Side-chain requirements of a minibinder for a DUF86 protein

The site on this DUF86 domain-containing protein from Ardenticatenia mixes nonpolar side chains with acidic and basic ones across helices and loops. A binder must cover the nonpolar surface while leaving the charged groups paired or exposed to water. Binding was never measured, and all structures and outcomes here were computed.

Target: MTRSYVDFLRDILNAIQDAQSFVKGIDLEDFLANKEKQYAVIRALEIIGEAAAQIPQEVRARYPKPPWREMVGMRNIVIHNYFGVDETVVWRTVQEDLPSLKRAINAMLKDLSKNA

Starting 65-residue minibinder: VNVDDLTPEERPQYQKLIDGFTARIEELDASGDEFAPFARRMAELNIQMTRAVFQRAIEERKAAQ

Here is the predicted structure of the unmutated complex.
């Protein structure tokens, strides 16, 4: 049995860290004025959703705490329509939502390493 | 979106999506789940995107008339 889904879990963590790093030290006004950072964060959020979609359903069932449905959906929302994406929502996702997602995925990886 | 402007095929699709996202928000608000604020934000964004997609289809049909 391969551990390829563990690589996707690490991809999620790396993308969270990237999104957080892209906005480190700036405020909302700076973010709204900076298209390059907006695009970079949106891509990182897409990567989180893409990687979450690769996690097998049986793994998700064993680890129900992460909000898998919403994480997978993040791929589609952020990418579908740049004209319809509210950058304030993107900002709040990074600032308010990603820290708890990061902790949940880290806890999952820690538990998986104990059972390896 | 004015639902009277949707086609008979579009109307149930639109309503199913809006109702599903709304129900998800209500479920999470009632649960007190740690991730309810995130899920709410995602559901609200989905509602906005659903409205935008169907509104664009309406506007394209009106422009073709």
């Amino acid at each position: 049995m391969t551990r390829s889904y563990v690589d996707f879990l690490r991809d999620i963590l790396n993308a969270i860290q990237d999104a957080q790093s892209f906005v480190k030290g700036i405020d909302l006004e700076d973010f709204l004025a900076n298209k390059e950072k907006q695009y970079a964060v949106i891509r990182a959020l897409e990567i989180i959703g893409e990687a979450a979609a690769q996690i097998p359903q049986e793994v998700r069932a064993r680890y129900p705490k992460p909000p898998w449905r919403e994480m997978v959906g993040m791929r589609n929302i952020v990418i579908h329509n740049y004209f319809g994406v509210d950058e304030t929502v993107v900002w709040r996702t990074v600032q308010e939502d990603l820290p708890s997602l990061k902790r949940a995925i880290n806890a999952m990886l820690k538990d998986l390493s104990k059972n390896a | 979106v004015n639902v009277d402007d949707l086609t008979p095929e579009e109307r149930p699709q639109y309503q199913k999506l809006i109702d599903g996202f709304t129900a998800r928000i209500e479920e999470l608000d009632a649960s007190g789940d740690e991730f309810a604020p995130f899920a709410r934000r995602m559901a609200e964004l989905n509602i906005q995107m659903t409205r935008a997609v169907f509104q664009r289809a309406i506007e394209e049909r009106k422009a073709a008339q």

All substitutions were in the binder, and each variant was compared with the baseline, the best design up to that point.

(1) F35L and F38Y replaced loop residue Phe35, which touched target Lys65, Pro67, Ser100 and Leu101, and Phe38 in helix 2, which touched target Pro67, Glu70, Met71, Met74, Asp97 and Leu101. Predicted binding was reduced. Leu35 kept the same partners, while Tyr38 exchanged Glu70 and Met74 for Thr93 and Leu98. These contacts did not explain the decline.

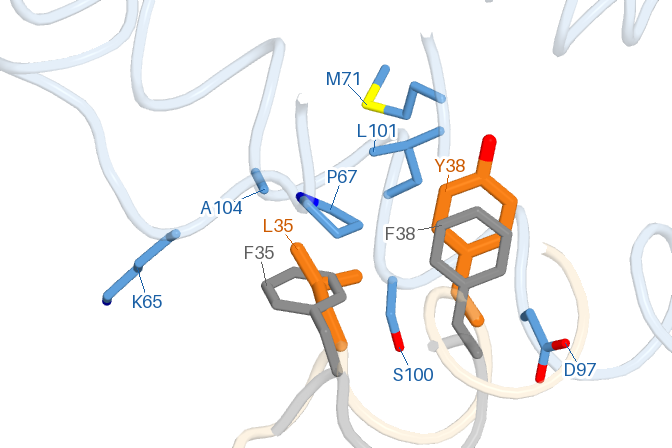
F38Y and F35L near target Pro67, Met71 and Leu101, with old side chains gray, new ones orange and target residues blue. Here and below, any dashes link polar atoms that lie close in one sampled model; the description keeps to bonds found in a majority of the models.

(2) F35I changed the same loop residue, and N46Q lengthened a helix 2 side chain with no steady target contact. The pair was computed to be strongly unfavorable, and no reliable complex emerged. Isoleucine branches close to the backbone and may have fitted the loop poorly.

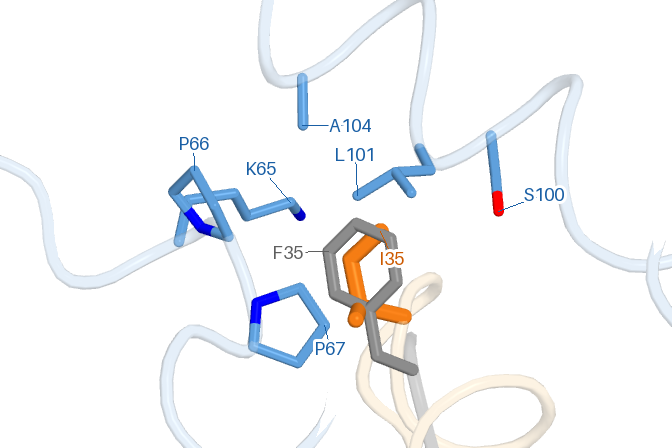
F35I beside target Lys65, Pro67 and Leu101.

(3) R41E and M42H altered helix 2, where Arg41 formed salt bridges with target Glu96 and Asp97 and Met42 lay against target Glu70. Predicted binding fell sharply, leaving the binder's placement uncertain. Glutamate facing two carboxylates would plausibly be repelled.

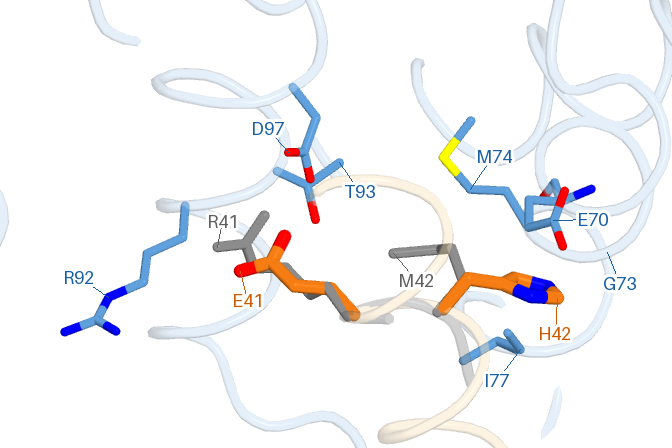
R41E and M42H, overlaid on the baseline pose, near target Glu70, Met74 and Asp97.

(4) F35L was combined with M42L, at the contact with target Glu70, and Q48S, where glutamine grazed target Asp86. The set was expected to reduce affinity. Leu42 added target Met71 and Met74, and Ser48 hydrogen-bonded to the target Gly84 backbone. However, Leu35 lost Leu101 and Phe38 lost Glu70 and Met74, which may have outweighed the gains.

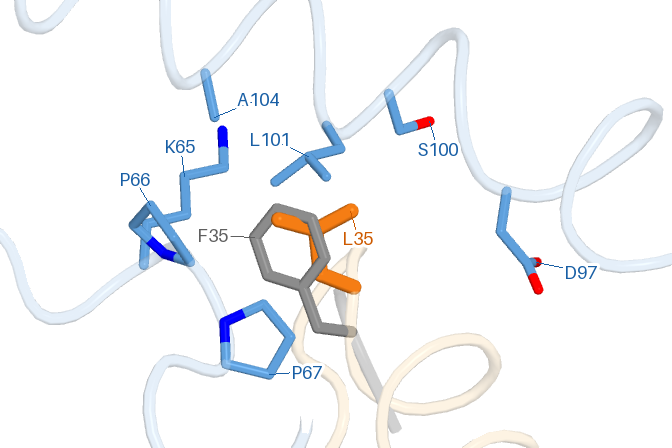
F35L near target Lys65, Ser100 and Leu101.

(5) F35L and Q48S were joined by R41H, at the salt-bridging arginine, and N46F, at the unengaged asparagine. Predicted binding improved, and this variant became the baseline. Leu35 retained target Leu101, Ser48 bonded to the Gly84 backbone, His41 hydrogen-bonded to Asp97, and Phe46 covered Gly73 and Met74. The added nonpolar burial may have helped, although no substitution was tested alone.

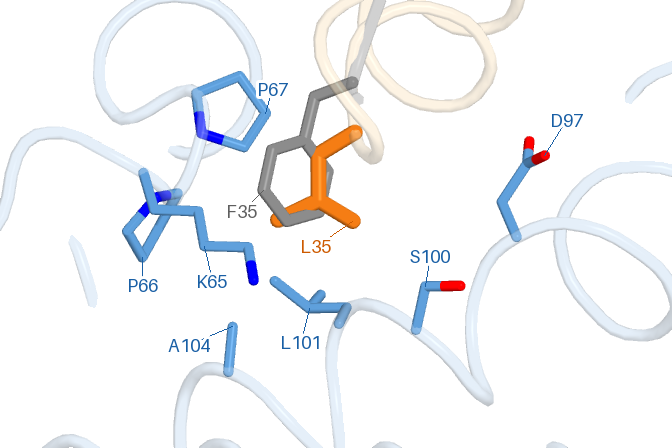
F35L with target Pro67, Ser100 and Leu101.

(6) L35M, E44Y, M49L and A52P changed the loop contact with target Leu101 and three helix 2 residues: Glu44 skimmed target Val89, Met49 met Ile77, His80 and Val85, and Ala52 met Phe83. The combination was computed to be highly unfavorable and gave no dependable pose. Proline lacks a backbone amide hydrogen and may have disrupted the helix.

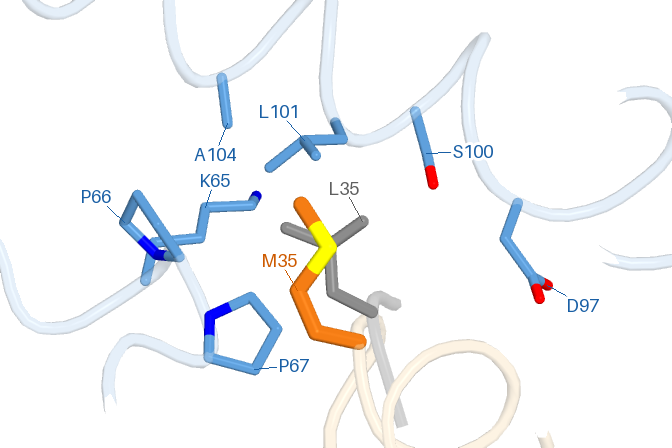
L35M near target Lys65, Pro67 and Leu101.

(7) E27V and E44K replaced glutamates that brushed target Arg69 and Val89, respectively. F38T replaced the ring amid target Pro67, Met71 and Leu101, and R56M the arginine against target Phe83. Expected affinity dropped steeply, with no convincing docking. Threonine was probably too small for the space the ring had filled.

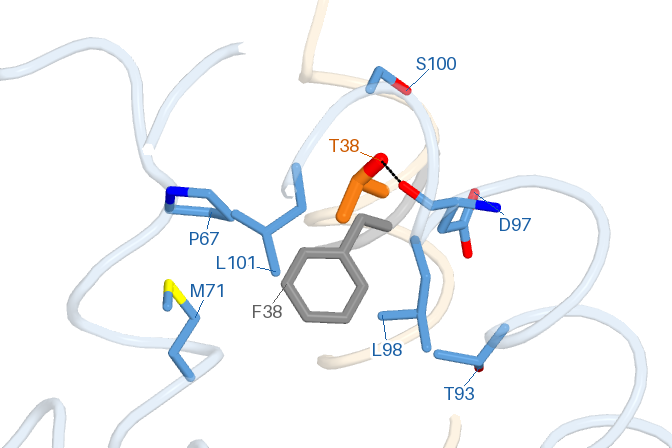
F38T among target Pro67, Met71 and Leu101.

(8) M42Q altered a contact with target Glu70, Met74 and Thr93, and A52V one with target Phe83. Predicted binding was greatly reduced, and the complex was poorly defined. A polar amide may have been costly to bury beside Met74, or valine may have crowded Phe83.

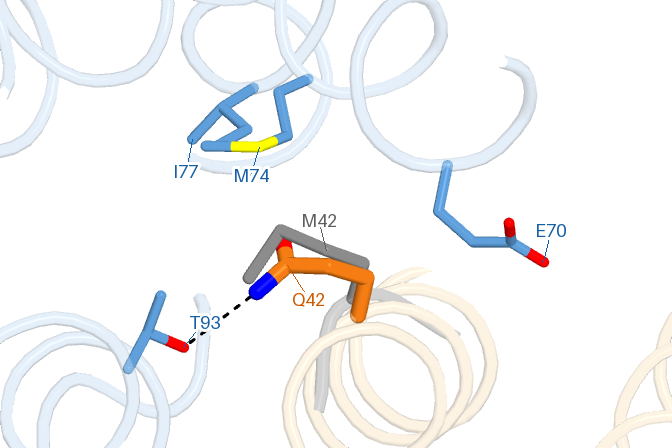
M42Q near target Glu70, Met74 and Thr93.

(9) A39Q, H41F and L45E replaced Ala39 against target Pro67 and Glu70, His41 bonded to target Asp97, and Leu45 against target Asp86, Val89 and Val90. Together they were computed to be very unfavorable, without a trustworthy pose. Phenylalanine could not supply the hydrogen bond, and glutamate would have put charge between valines and an aspartate.

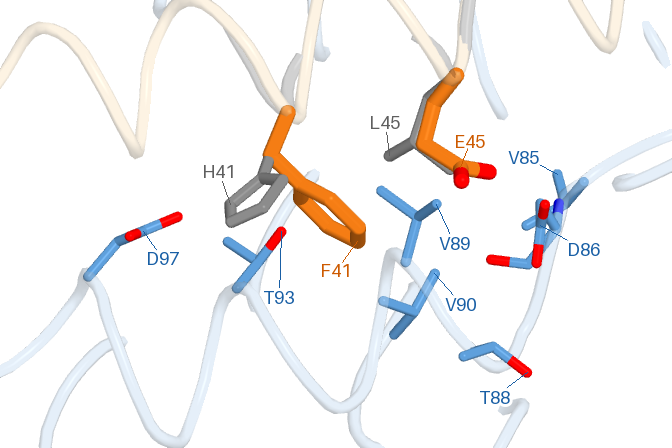
L45E and H41F, overlaid on the baseline pose, near target Asp86, Val89 and Asp97.

(10) F38Y and M42L changed neighbors on helix 2 that both touched target Met74 and Thr93. The pair was expected to enhance affinity and was carried forward. Tyr38 gave up Met74 and reached target Leu98, Leu42 packed against Glu70, Met71 and Met74, and Leu45 gained Met74. Each substitution had appeared in an unfavorable variant, so their value probably depended on each other or on the changes from variant 5.

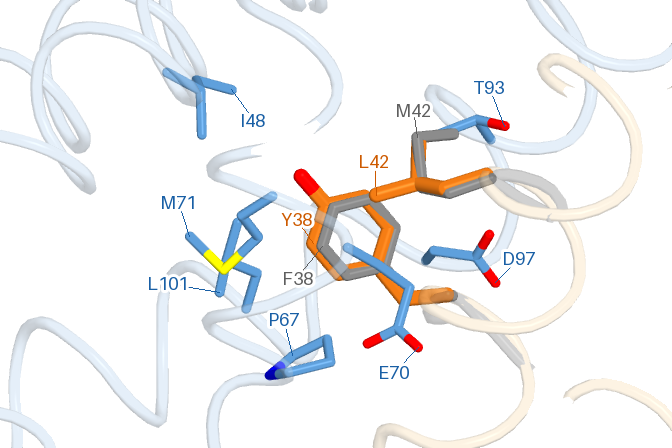
F38Y and M42L near target Pro67, Met71 and Leu101.

(11) Y38F and H41R restored the starting residues at the contacts with target Leu98 and Asp97, respectively. L42Q replaced the leucine on target Met71 and Met74, and D19N an unengaged helix 1 residue. Predicted binding was much reduced. Arg41 regained its salt bridges and Gln42 hydrogen-bonded to target Thr93, but contacts were lost from position 38 to Leu98, from 42 to Met71, and from Leu45 to Met74, Asp86 and Val90. The polar bonds apparently could not replace that packing.

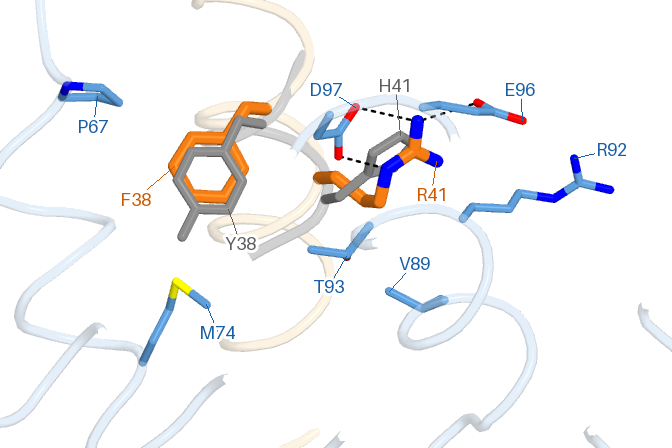
Y38F and H41R near target Met74, Glu96 and Asp97.

(12) R24L removed the helix 1 arginine paired with target Glu70. A39I, L45F and A52I enlarged residues facing target Pro67, Val89 and Phe83, respectively. The set was expected to reduce affinity severely, and no credible arrangement was found. Crowding and the missing salt bridge were both possible causes.

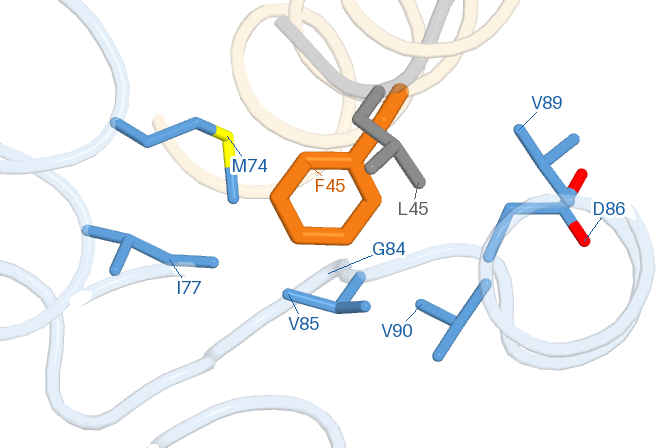
L45F, overlaid on the baseline pose, near target Met74, Val89 and Val90.

(13) R24H, A39L and R56S changed the salt bridge to target Glu70, the alanine beside target Pro67 and the contact with target Phe83. Computationally, this was strongly unfavorable and left the binding mode unresolved. Histidine, shorter and mostly neutral, would substitute poorly in a salt bridge, and leucine may have been too bulky.

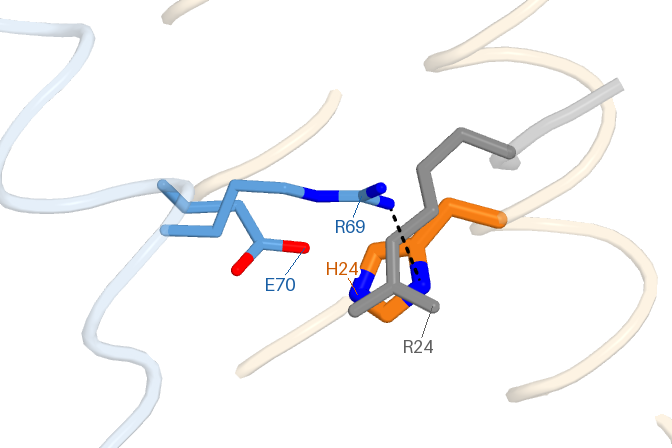
R24H beside target Arg69 and Glu70.

(14) L35V, L42F, E44D and M49E replaced residues lying, in that order, by target Leu101, Met71, Val89 and Ile77. A large loss of binding was predicted, with no well-defined complex. Glu49 would have faced nonpolar Ile77 and Val85, and Val35 recalled the branched Ile35 of variant 2.

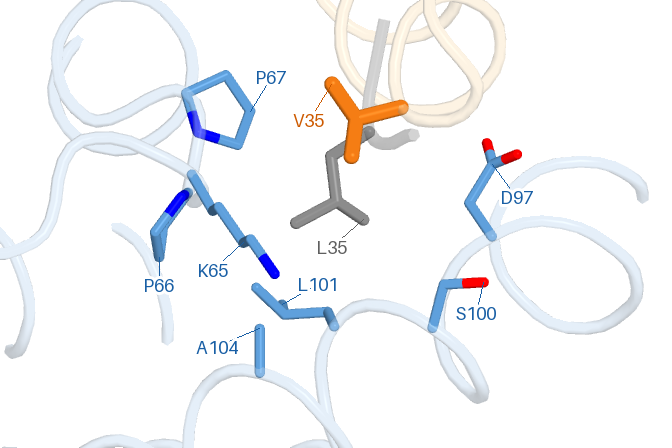
L35V, overlaid on the baseline pose, near target Lys65, Pro67 and Leu101.

(15) R24M and E34D altered salt bridges to target Glu70 and Arg103, E27Q changed an unengaged residue, and L45V shortened the leucine on target Met74, Val89 and Val90. Predicted binding was far weaker and the pose unreliable. Methionine removed a charge, while aspartate and valine may have fallen short of their partners.

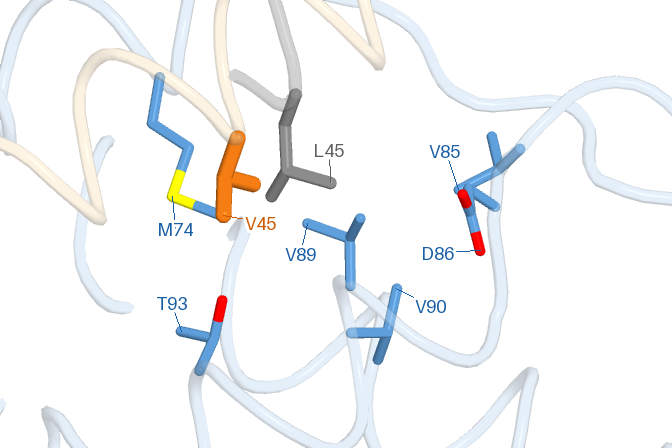
L45V near target Met74, Val89 and Val90.

(16) L35Y, A39H, A52F and R56W placed aromatic rings where Leu35 met target Leu101, Ala39 met Pro67 and Glu70, and Ala52 and Arg56 met Phe83. The change was computed to be markedly unfavorable, and the binder found no convincing placement. Rings at the two alanine positions may have held the surfaces apart.

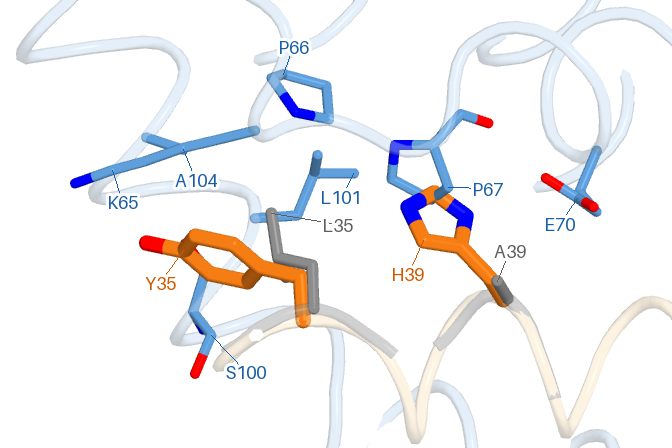
L35Y and A39H, overlaid on the baseline pose, near target Pro67, Glu70 and Leu101.

(17) A39G trimmed the alanine against target Pro67 and Glu70, A43V enlarged an unengaged one, and M49V shortened the methionine on target Ile77 and Val85. Predicted binding improved, and all three were kept. Gly39 made only glancing contact, Val43 reached target Glu70, Val49 added His80, and Phe46 gained Ile77. Redistributing bulk may have seated helix 2 better.

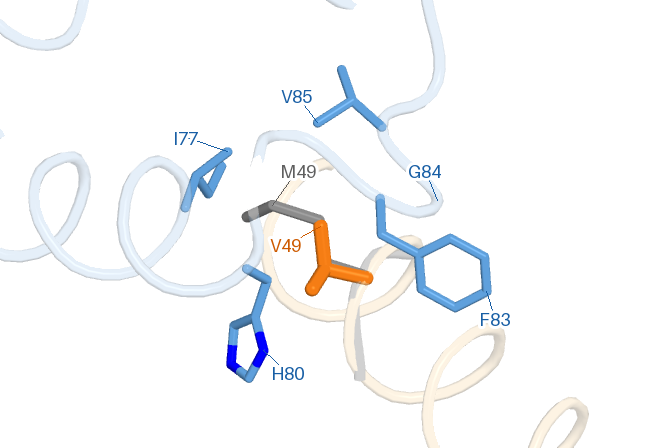
M49V near target Ile77, His80 and Val85.

Variant 17 was the best design overall, with a confidently modelled interface and much better predicted binding than the start. It carried F35L, F38Y, A39G, R41H, M42L, A43V, N46F, Q48S and M49V.

Final sequence: VNVDDLTPEERPQYQKLIDGFTARIEELDASGDELAPYGRHLVELFISVTRAVFQRAIEERKAAQ

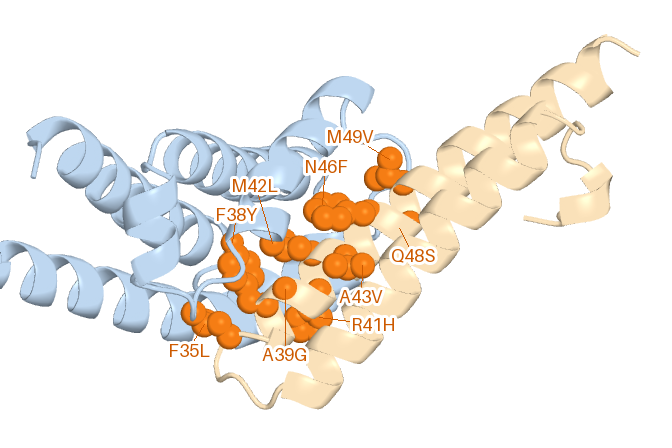
The final complex, with the target pale blue, the binder pale orange and side chains differing from the start as orange spheres.

The predictions favored an interface carried by binder helix 2 and the preceding loop, although grouped substitutions left individual contributions uncertain. Its core used leucine at 35 by target Leu101, an aromatic ring at 38 among Pro67, Met71 and Leu98, leucines at 42 and 45 around Met74, phenylalanine at 46 over Gly73 and Ile77, and valine at 49 by His80 and Val85. Valine at 43 met target Glu70, and positions 39 and 52 stayed small.

The favored polar contacts were binder Arg24 with target Glu70, Glu34 with Arg103, His41 with Asp97, and Ser48 with the Gly84 and Asp86 backbone. The predictions disfavored designs with acids at 41, 45 or 49, glutamine at 42, isoleucine or valine at 35, larger residues at 39 or 52, or no arginine at 24.